Side-chain changes in a minibinder against 5-formyltetrahydrofolate cyclo-ligase

The binder covers a surface of Eubacteriales 5-formyltetrahydrofolate cyclo-ligase where a positively charged N-terminal helix lies beside loops rich in glycine and aromatic residues. All structures and binding effects here are computed predictions, not laboratory measurements.

Target sequence: METKRDIRKQMLCARDRLTDREWETYSDRITEQVVSHPLFVQAKEIWCYVSMGKEVCTEQILVSAWRAGKRTAVPKVTGKREMKFYYIESLNDLETGAFGILEPKEEKKGADCCLEKSDLLMLVPGVSFDPAGRRIGYGGGFYDTYLQKMEGCHTFGLAFEVQMADQIPAEAHDIRMEYVMTEKRCWKC

Starting binder, 87 residues: GAKYKLYTLEESLEIIRDFLGEELFKELVKEHKAYVGEEEDDYSFMDYAANNIANQIEAAKENKDKKAAKATLKTIKKFIKFLKKNQ

Folding the sequences together gives this model.
């Protein structure tokens, strides 16, 4: 049985082989699926990662959320396996942080005290997902830990089809995505 | 991301070493080793972080951008500080 580390290496390589045109086109298709989904339409707040490298691009999802009058929050790594979300109003609210990842500027307001999870949609990155909503991340445990305290919020796992696995090894405490979306399809998990 | 390149950890560390010089690189490796010994998944995350930083270095070099190089050094110092704090 392949380890999570082996699956990570395989899927990162597969994603890296996407051409720039494929990356852009597939990200646009995923954006269309996200912004037209009833859970996106009804959500008051979109909590979304800021895409880097060959991740599914989230810029147009954020722009669409702002045009629709929704609040957006993005993550910042604050410790080992610890992250917090902060509200942003534009891409100018971001700076490069530790790990070479874009994060909210220091003065931005924290969003972690939100208790109304049914109005919240979280867009979750990953290295791999399976059709049952299982996820392999980058190995830091940030989303795995954070999602445990966010039961009841809606989640979309975003990935390209080449990152889909048949079945990801799961542990009893793993939080599954509610939906997983690729440029080809949407799984309700 | 159009010009992002996936490096191995070894490739990323070589790029970072060439950029930092030996003294600061030895500090990074020391703090990384102290951090990684806690969990195997933390090792995979270090691959990710090093790759992001290596891409910043290569972009700054390609564009001969001294301002970007300065920002990249700040990023690496933040990374070392994170590793020290979270052991």
């Amino acid at each position: 049985m392949e380890t999570k580390r082996d699956i990570r290496k395989q899927m990162l390589c597969a994603r890296d082989r996407l051409t720039d045109r494929e990356w852009e086109t597939y990200s646009d298709r995923i954006t269309e699926q996200v912004v037209s989904h009833p859970l996106f339409v009804q959500a008051k707040e979109i909590w979304c990662y800021v895409s880097m490298g060959k991740e599914v691009c989230t810029e147009q999802i954020l722009v669409s959320a702002w045009r629709a009058g929704k609040r957006t929050a993005v993550p910042k790594v604050t410790g080992k396996r610890e992250m917090k979300f902060y509200y942003i109003e534009s891409l100018n609210d971001l700076e490069t942080g530790a790990f070479g990842i874009l994060e909210p500027k220091e003065e931005k307001k924290g969003a972690d005290c939100c208790l109304e999870k049914s109005d919240l949609l979280m867009l979750v990155p990953g290295v791999s997902f399976d059709p049952a909503g299982r996820r392999i991340g980058y190995g830091g445990g940030f989303y795995d830990t954070y999602l445990q305290k966010m039961e009841g919020c809606h989640t979309f796992g975003l990935a390209f089809e080449v990152q889909m696995a048949d079945q990801i090894p799961a542990e009893a405490h793993d939080i599954r995505m509610e939906y997983v979306m690729t440029e080809k399809r949407c799984w309700k998990c | 991301g159009a010009k992002y390149k996936l490096y191995t950890l070894e490739e990323s560390l070589e790029i970072i070493r060439d950029f930092l010089g030996e003294e600061l690189f030895k500090e990074l490796v020391k703090e990384h080793k102290a951090y990684v010994g806690e969990e195997e998944d933390d090792y995979s995350f270090m691959d990710y972080a090093a790759n992001n930083i290596a891409n910043q270095i290569e972009a700054a070099k390609e564009n001969k951008d001294k301002k970007a190089a300065k920002a990249t050094l700040k990023t690496i110092k933040k990374f070392i500080k994170f590793l020290k704090k979270n052991q």

The binder meets this surface mainly through helices 3 and 4. Each step mutates the running best, initially the starting binder, and only improvements carry forward.

Q: What do Y48→Q in helix 3 and F79→L in helix 4 do?

A: The pair is predicted to impair binding. Y48 lies against target I101 and Y138, whereas glutamine reaches only Y138. Leucine keeps position 79 on target F99, but binder L6 loses target L12 and C13. Reduced packing may be the cost, though neither mutation is tested alone.

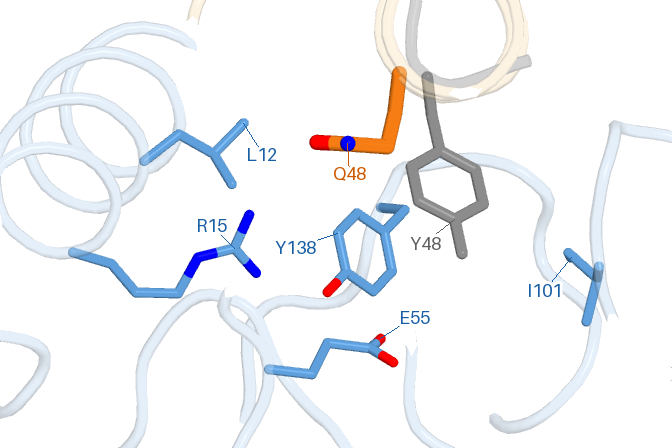
Y48→Q with target L12, R15, E55, I101 and Y138, showing the old side chain in gray, the new in orange and target residues in blue. In every panel, a dashed line is a polar contact in that particular model; the text follows the consensus of the predictions, so the two can differ.

Q: How do D41→W and F45→L, both in helix 3, fare?

A: The variant underperforms badly in silico. D41 forms a salt bridge with target R8, and F45 nestles among target F99, Y138, G139, G140 and F142. The variant cannot be placed reliably, so blaming the lost charge or ring is an inference from the old contacts.

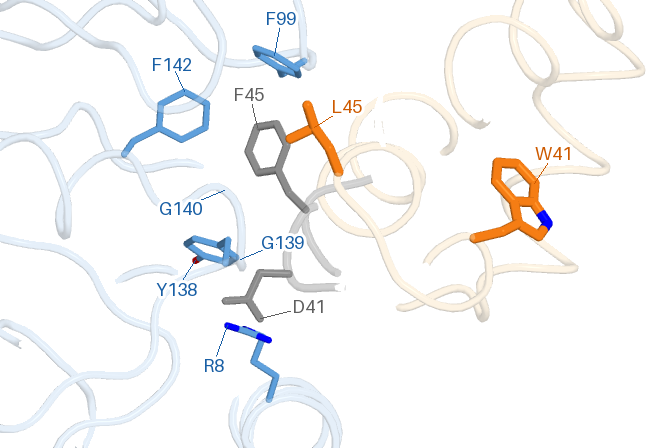
D41→W and F45→L, overlaid on the earlier pose, with target R8, F99, Y138 and F142.

Q: What about F45→R on its own?

A: The modelled interface deteriorates sharply, and the binder's position becomes uncertain. This time the loss belongs to position 45. A flexible, charged arginine is probably a poor substitute for a flat, nonpolar ring among the target's aromatics and glycines.

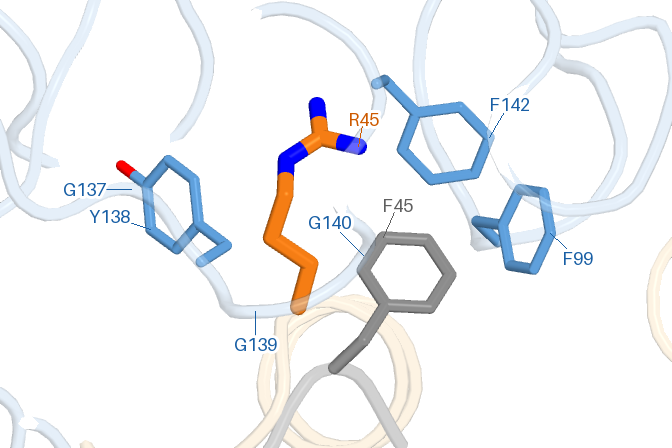
F45→R, overlaid on the earlier pose, with target F99, Y138, G139 and F142.

Q: What follows from E39→K in a loop and D42→N in helix 3?

A: Predicted binding is about unchanged, and neither mutation is kept. E39 only grazes target R81, and lysine puts a like charge nearby. Position 42 brushes target K80 and G139 before and after. Such marginal contacts may explain the tolerance.

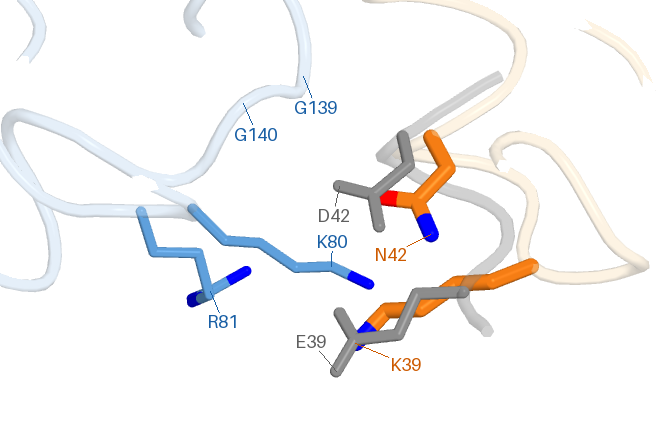
E39→K and D42→N with target K80, R81, G139 and G140.

Q: How does Y48→S do alongside T75→L in helix 4?

A: Together they are predicted to impair binding severely. In the running best, Y48 covers target I101 and Y138, and T75 rests on target T96. Serine seems too small to replace the ring, but there is no dependable structure to separate the two effects.

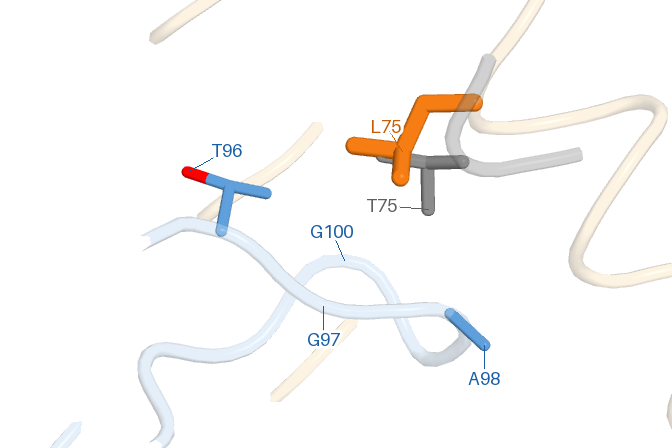
T75→L with target T96, G97, A98 and G100.

Q: What happens with D41→Q alone?

A: It underperforms in silico. Aspartate pairs with target R8 and touches target G139, while neutral glutamine finds no lasting partner. Binder N86 also loses its hydrogen bond to the backbone of target K80. The negative charge at 41 appears to matter.

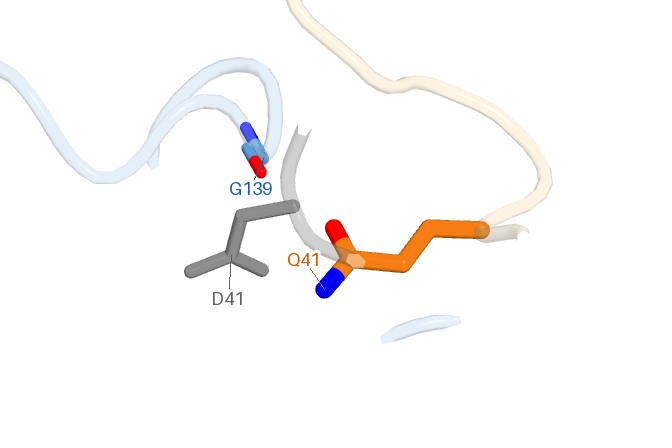
D41→Q with target G139, the old binder overlaid on the new pose.

Q: What comes of L6→K in a loop and K78→R in helix 4?

A: The modelled interface deteriorates greatly. K6 forms a salt bridge with target D16 but gives up leucine's packing against target L12 and C13. R78 pairs with target E95 in place of a hydrogen bond to the target's T96 backbone and contact with its A98. Binder E40 also gains a bridge to target R5. The new charge pairs apparently cannot repay what is lost.

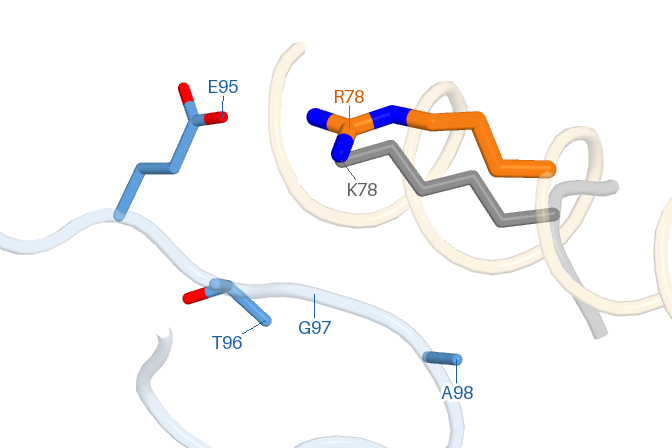
K78→R with target E95, T96, G97 and A98.

Q: What is the effect of Y43→I and Y48→F in helix 3?

A: This design underperforms by a wide margin in silico. Y43 originally leans on target R5, and Y48 on target I101 and Y138. Phenylalanine keeps the ring and drops only the hydroxyl, but with no trustworthy placement, the loss could stem from either mutation or both.

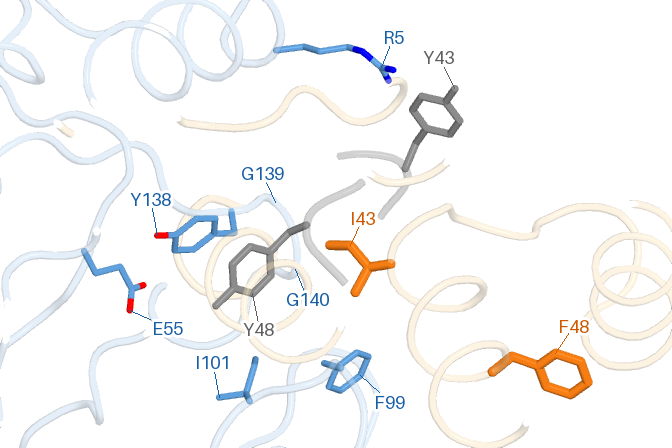
Y43→I and Y48→F, overlaid on the earlier pose, with target R5, E55, I101 and Y138.

Q: What does S44→D in helix 3 do?

A: It is predicted to improve binding and joins the running best. Serine hydrogen-bonds to target R8, whereas aspartate forms salt bridges with target R5 and R8. These arginines sit about a helical turn apart, which likely lets an acid engage them together. Elsewhere, binder E40 and K78 gain bridges to target R5 and E95 respectively, and binder D41 gains a backbone hydrogen bond with target G140.

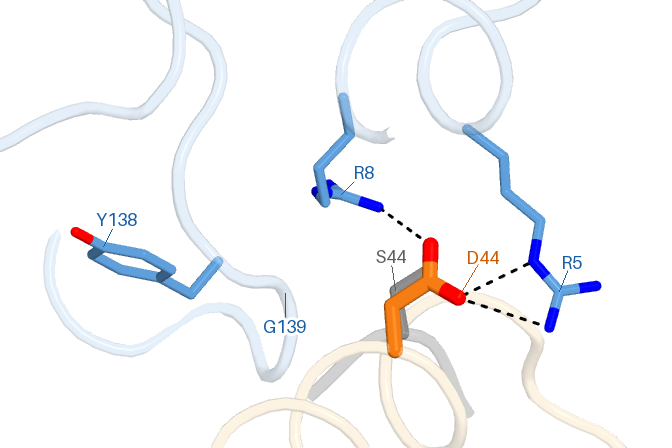
S44→D with target R5, R8, Y138 and G139.

Q: How do E39→D and, in helix 3, Q56→L fare?

A: The variant outperforms the running best in silico, so both carry forward. The shorter acid turns a glancing contact with target R81 into a salt bridge, while position 56 still only skims target T96 and G100. Binder Y4 gains target M52, though binder M46, K78 and F79 lose contact with target F99, E95 and A98 respectively. The new bridge is a plausible contributor, but its effect is not isolated.

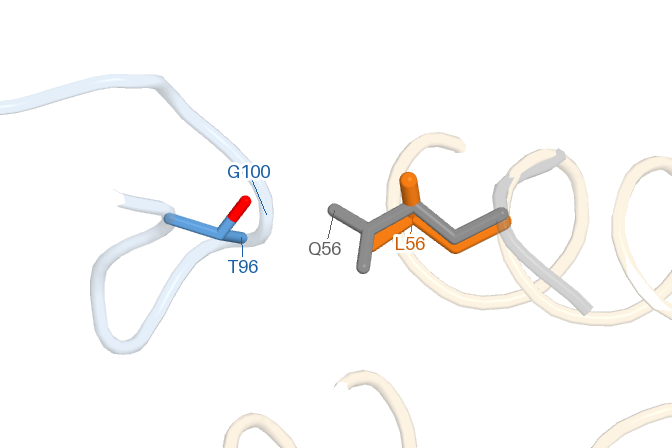
Q56→L with target T96 and G100.

Q: What about T75→K and N86→T, both in helix 4?

A: The modelled interface deteriorates. K75 still rests on target T96 and T86 on target G79, but asparagine's hydrogen bond to the target's K80 backbone is gone. Binder K78 also lets go of target T96 and A98. Lost backbone bonds may outweigh new packing elsewhere, such as binder Y35 against target F99.

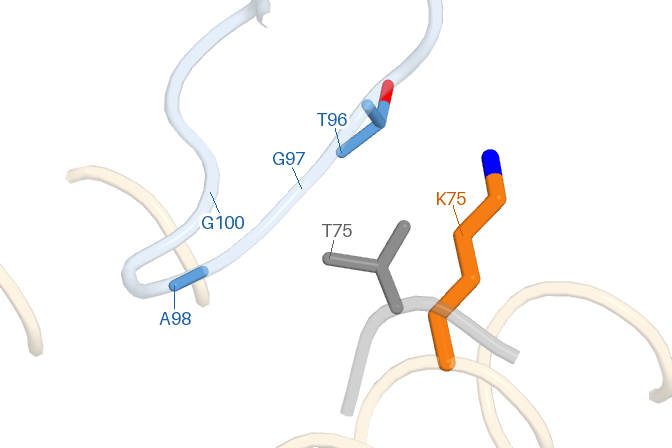
T75→K with target T96, G97, A98 and G100.

Q: What follows from D39→E with Y48→L?

A: This step is predicted to impair binding. Glutamate loses the salt bridge to target R81, and leucine keeps target Y138 but misses I101. Binder Y4 also leaves target M52. Either mutation could be responsible.

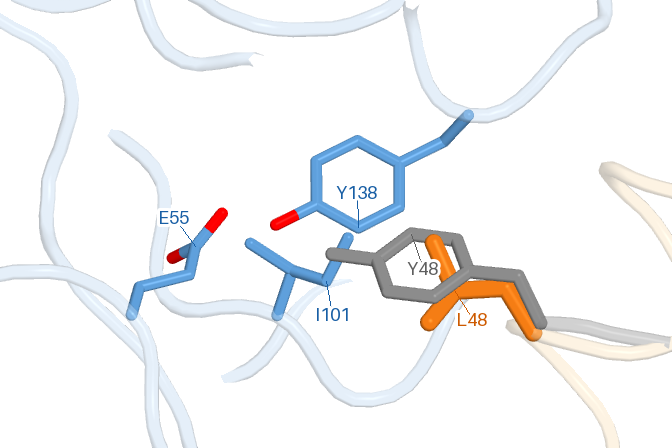
Y48→L with target E55, I101 and Y138.

Q: What happens with L56→I?

A: It performs about level in silico, so L56 stays. Isoleucine settles against target G100, which leucine only approaches. Small gains elsewhere come with reduced packing of binder D44 on target R5, and the shifts may cancel.

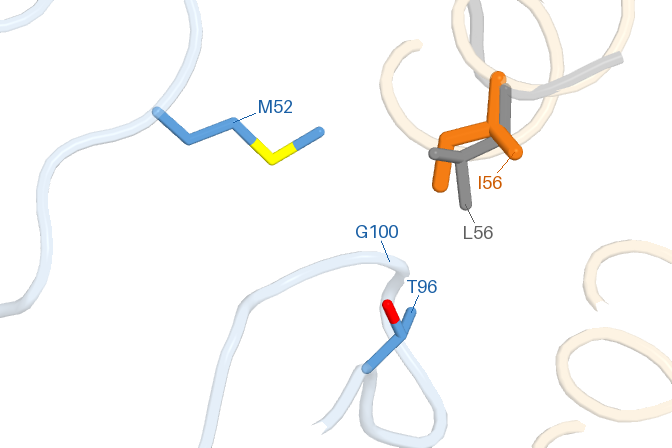
L56→I with target M52, T96 and G100.

Q: What do Y43→Q and D47→E in helix 3 do?

A: The modelled interface improves, and both enter the running best. Y43 by now makes only faint contact with target R5, whereas glutamine hydrogen-bonds to it. Position 47 has no consistent partner with either acid. Binder E40 adds a backbone hydrogen bond to target R5, D41 a salt bridge to target K4, and M46 regains target F99. A better polar fit to the basic helix is a likely reason, though D47→E may contribute indirectly.

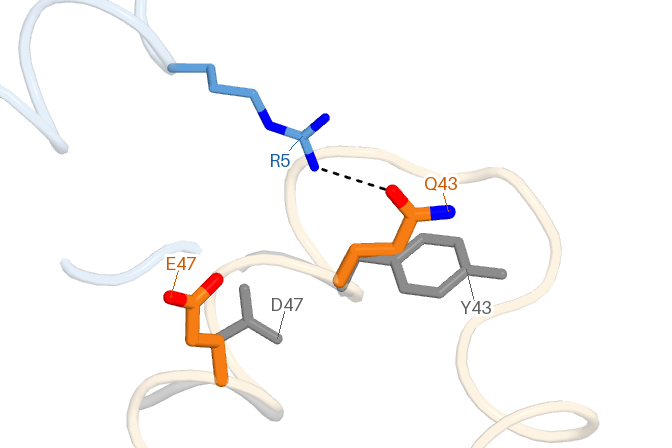
Y43→Q and D47→E with target R5.

Q: How does Y48→K do with L56→S?

A: The pair underperforms in silico. Lysine retains target Y138 but loses I101, and serine gives up leucine's light touch on target T96 and G100. Glutamine and leucine at 48 also miss target I101, suggesting that this contact matters.

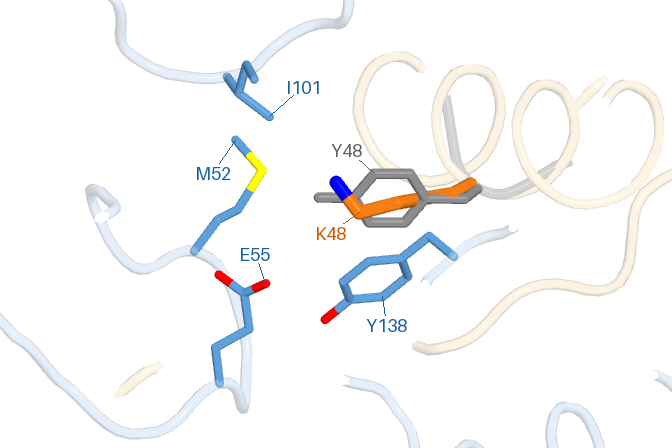
Y48→K with target M52, E55, I101 and Y138.

The best design overall carries E39→D, Y43→Q, S44→D, D47→E and Q56→L, and far outperforms the start in silico.

Final sequence: GAKYKLYTLEESLEIIRDFLGEELFKELVKEHKAYVGEDEDDQDFMEYAANNIANLIEAAKENKDKKAAKATLKTIKKFIKFLKKNQ

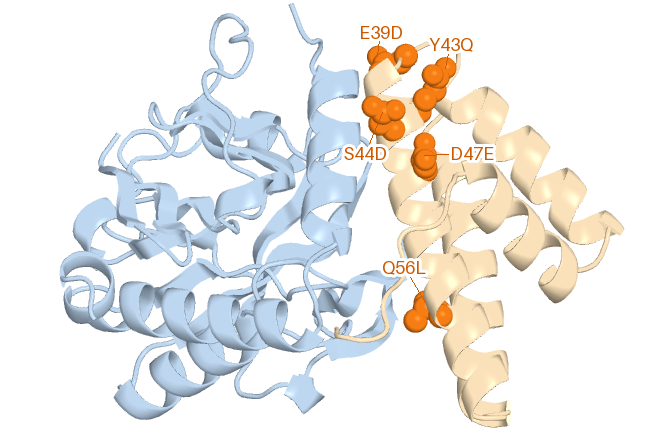
The final complex, with the target pale blue, the binder pale orange and side chains that differ from the start as orange spheres.

The predictions favor an acidic, polar face on binder helix 3 opposite target K4, R5 and R8: acids at 40, 41 and 44, with a hydrogen-bonding glutamine at 43. Acids also sit near target K80 and R81, although the pairing shifts, with binder D42 rather than D39 making the bridges in the final model.

Beside these charges, the favored designs keep aromatic F45 among target F99, Y138 and F142, and Y48 across target I101 and Y138. Every variant replacing Y48 underperforms, though each carries a second mutation. Nonpolar L6 covers target L12 and C13, while on binder helix 4, F79 and F82 lie against target F99, and K78 and N86 hydrogen-bond to the target's backbone. Position 56 accepts leucine or isoleucine. The predictions argue against neutralizing D41, putting arginine at 45, or trading packing and backbone hydrogen bonds for extra salt bridges.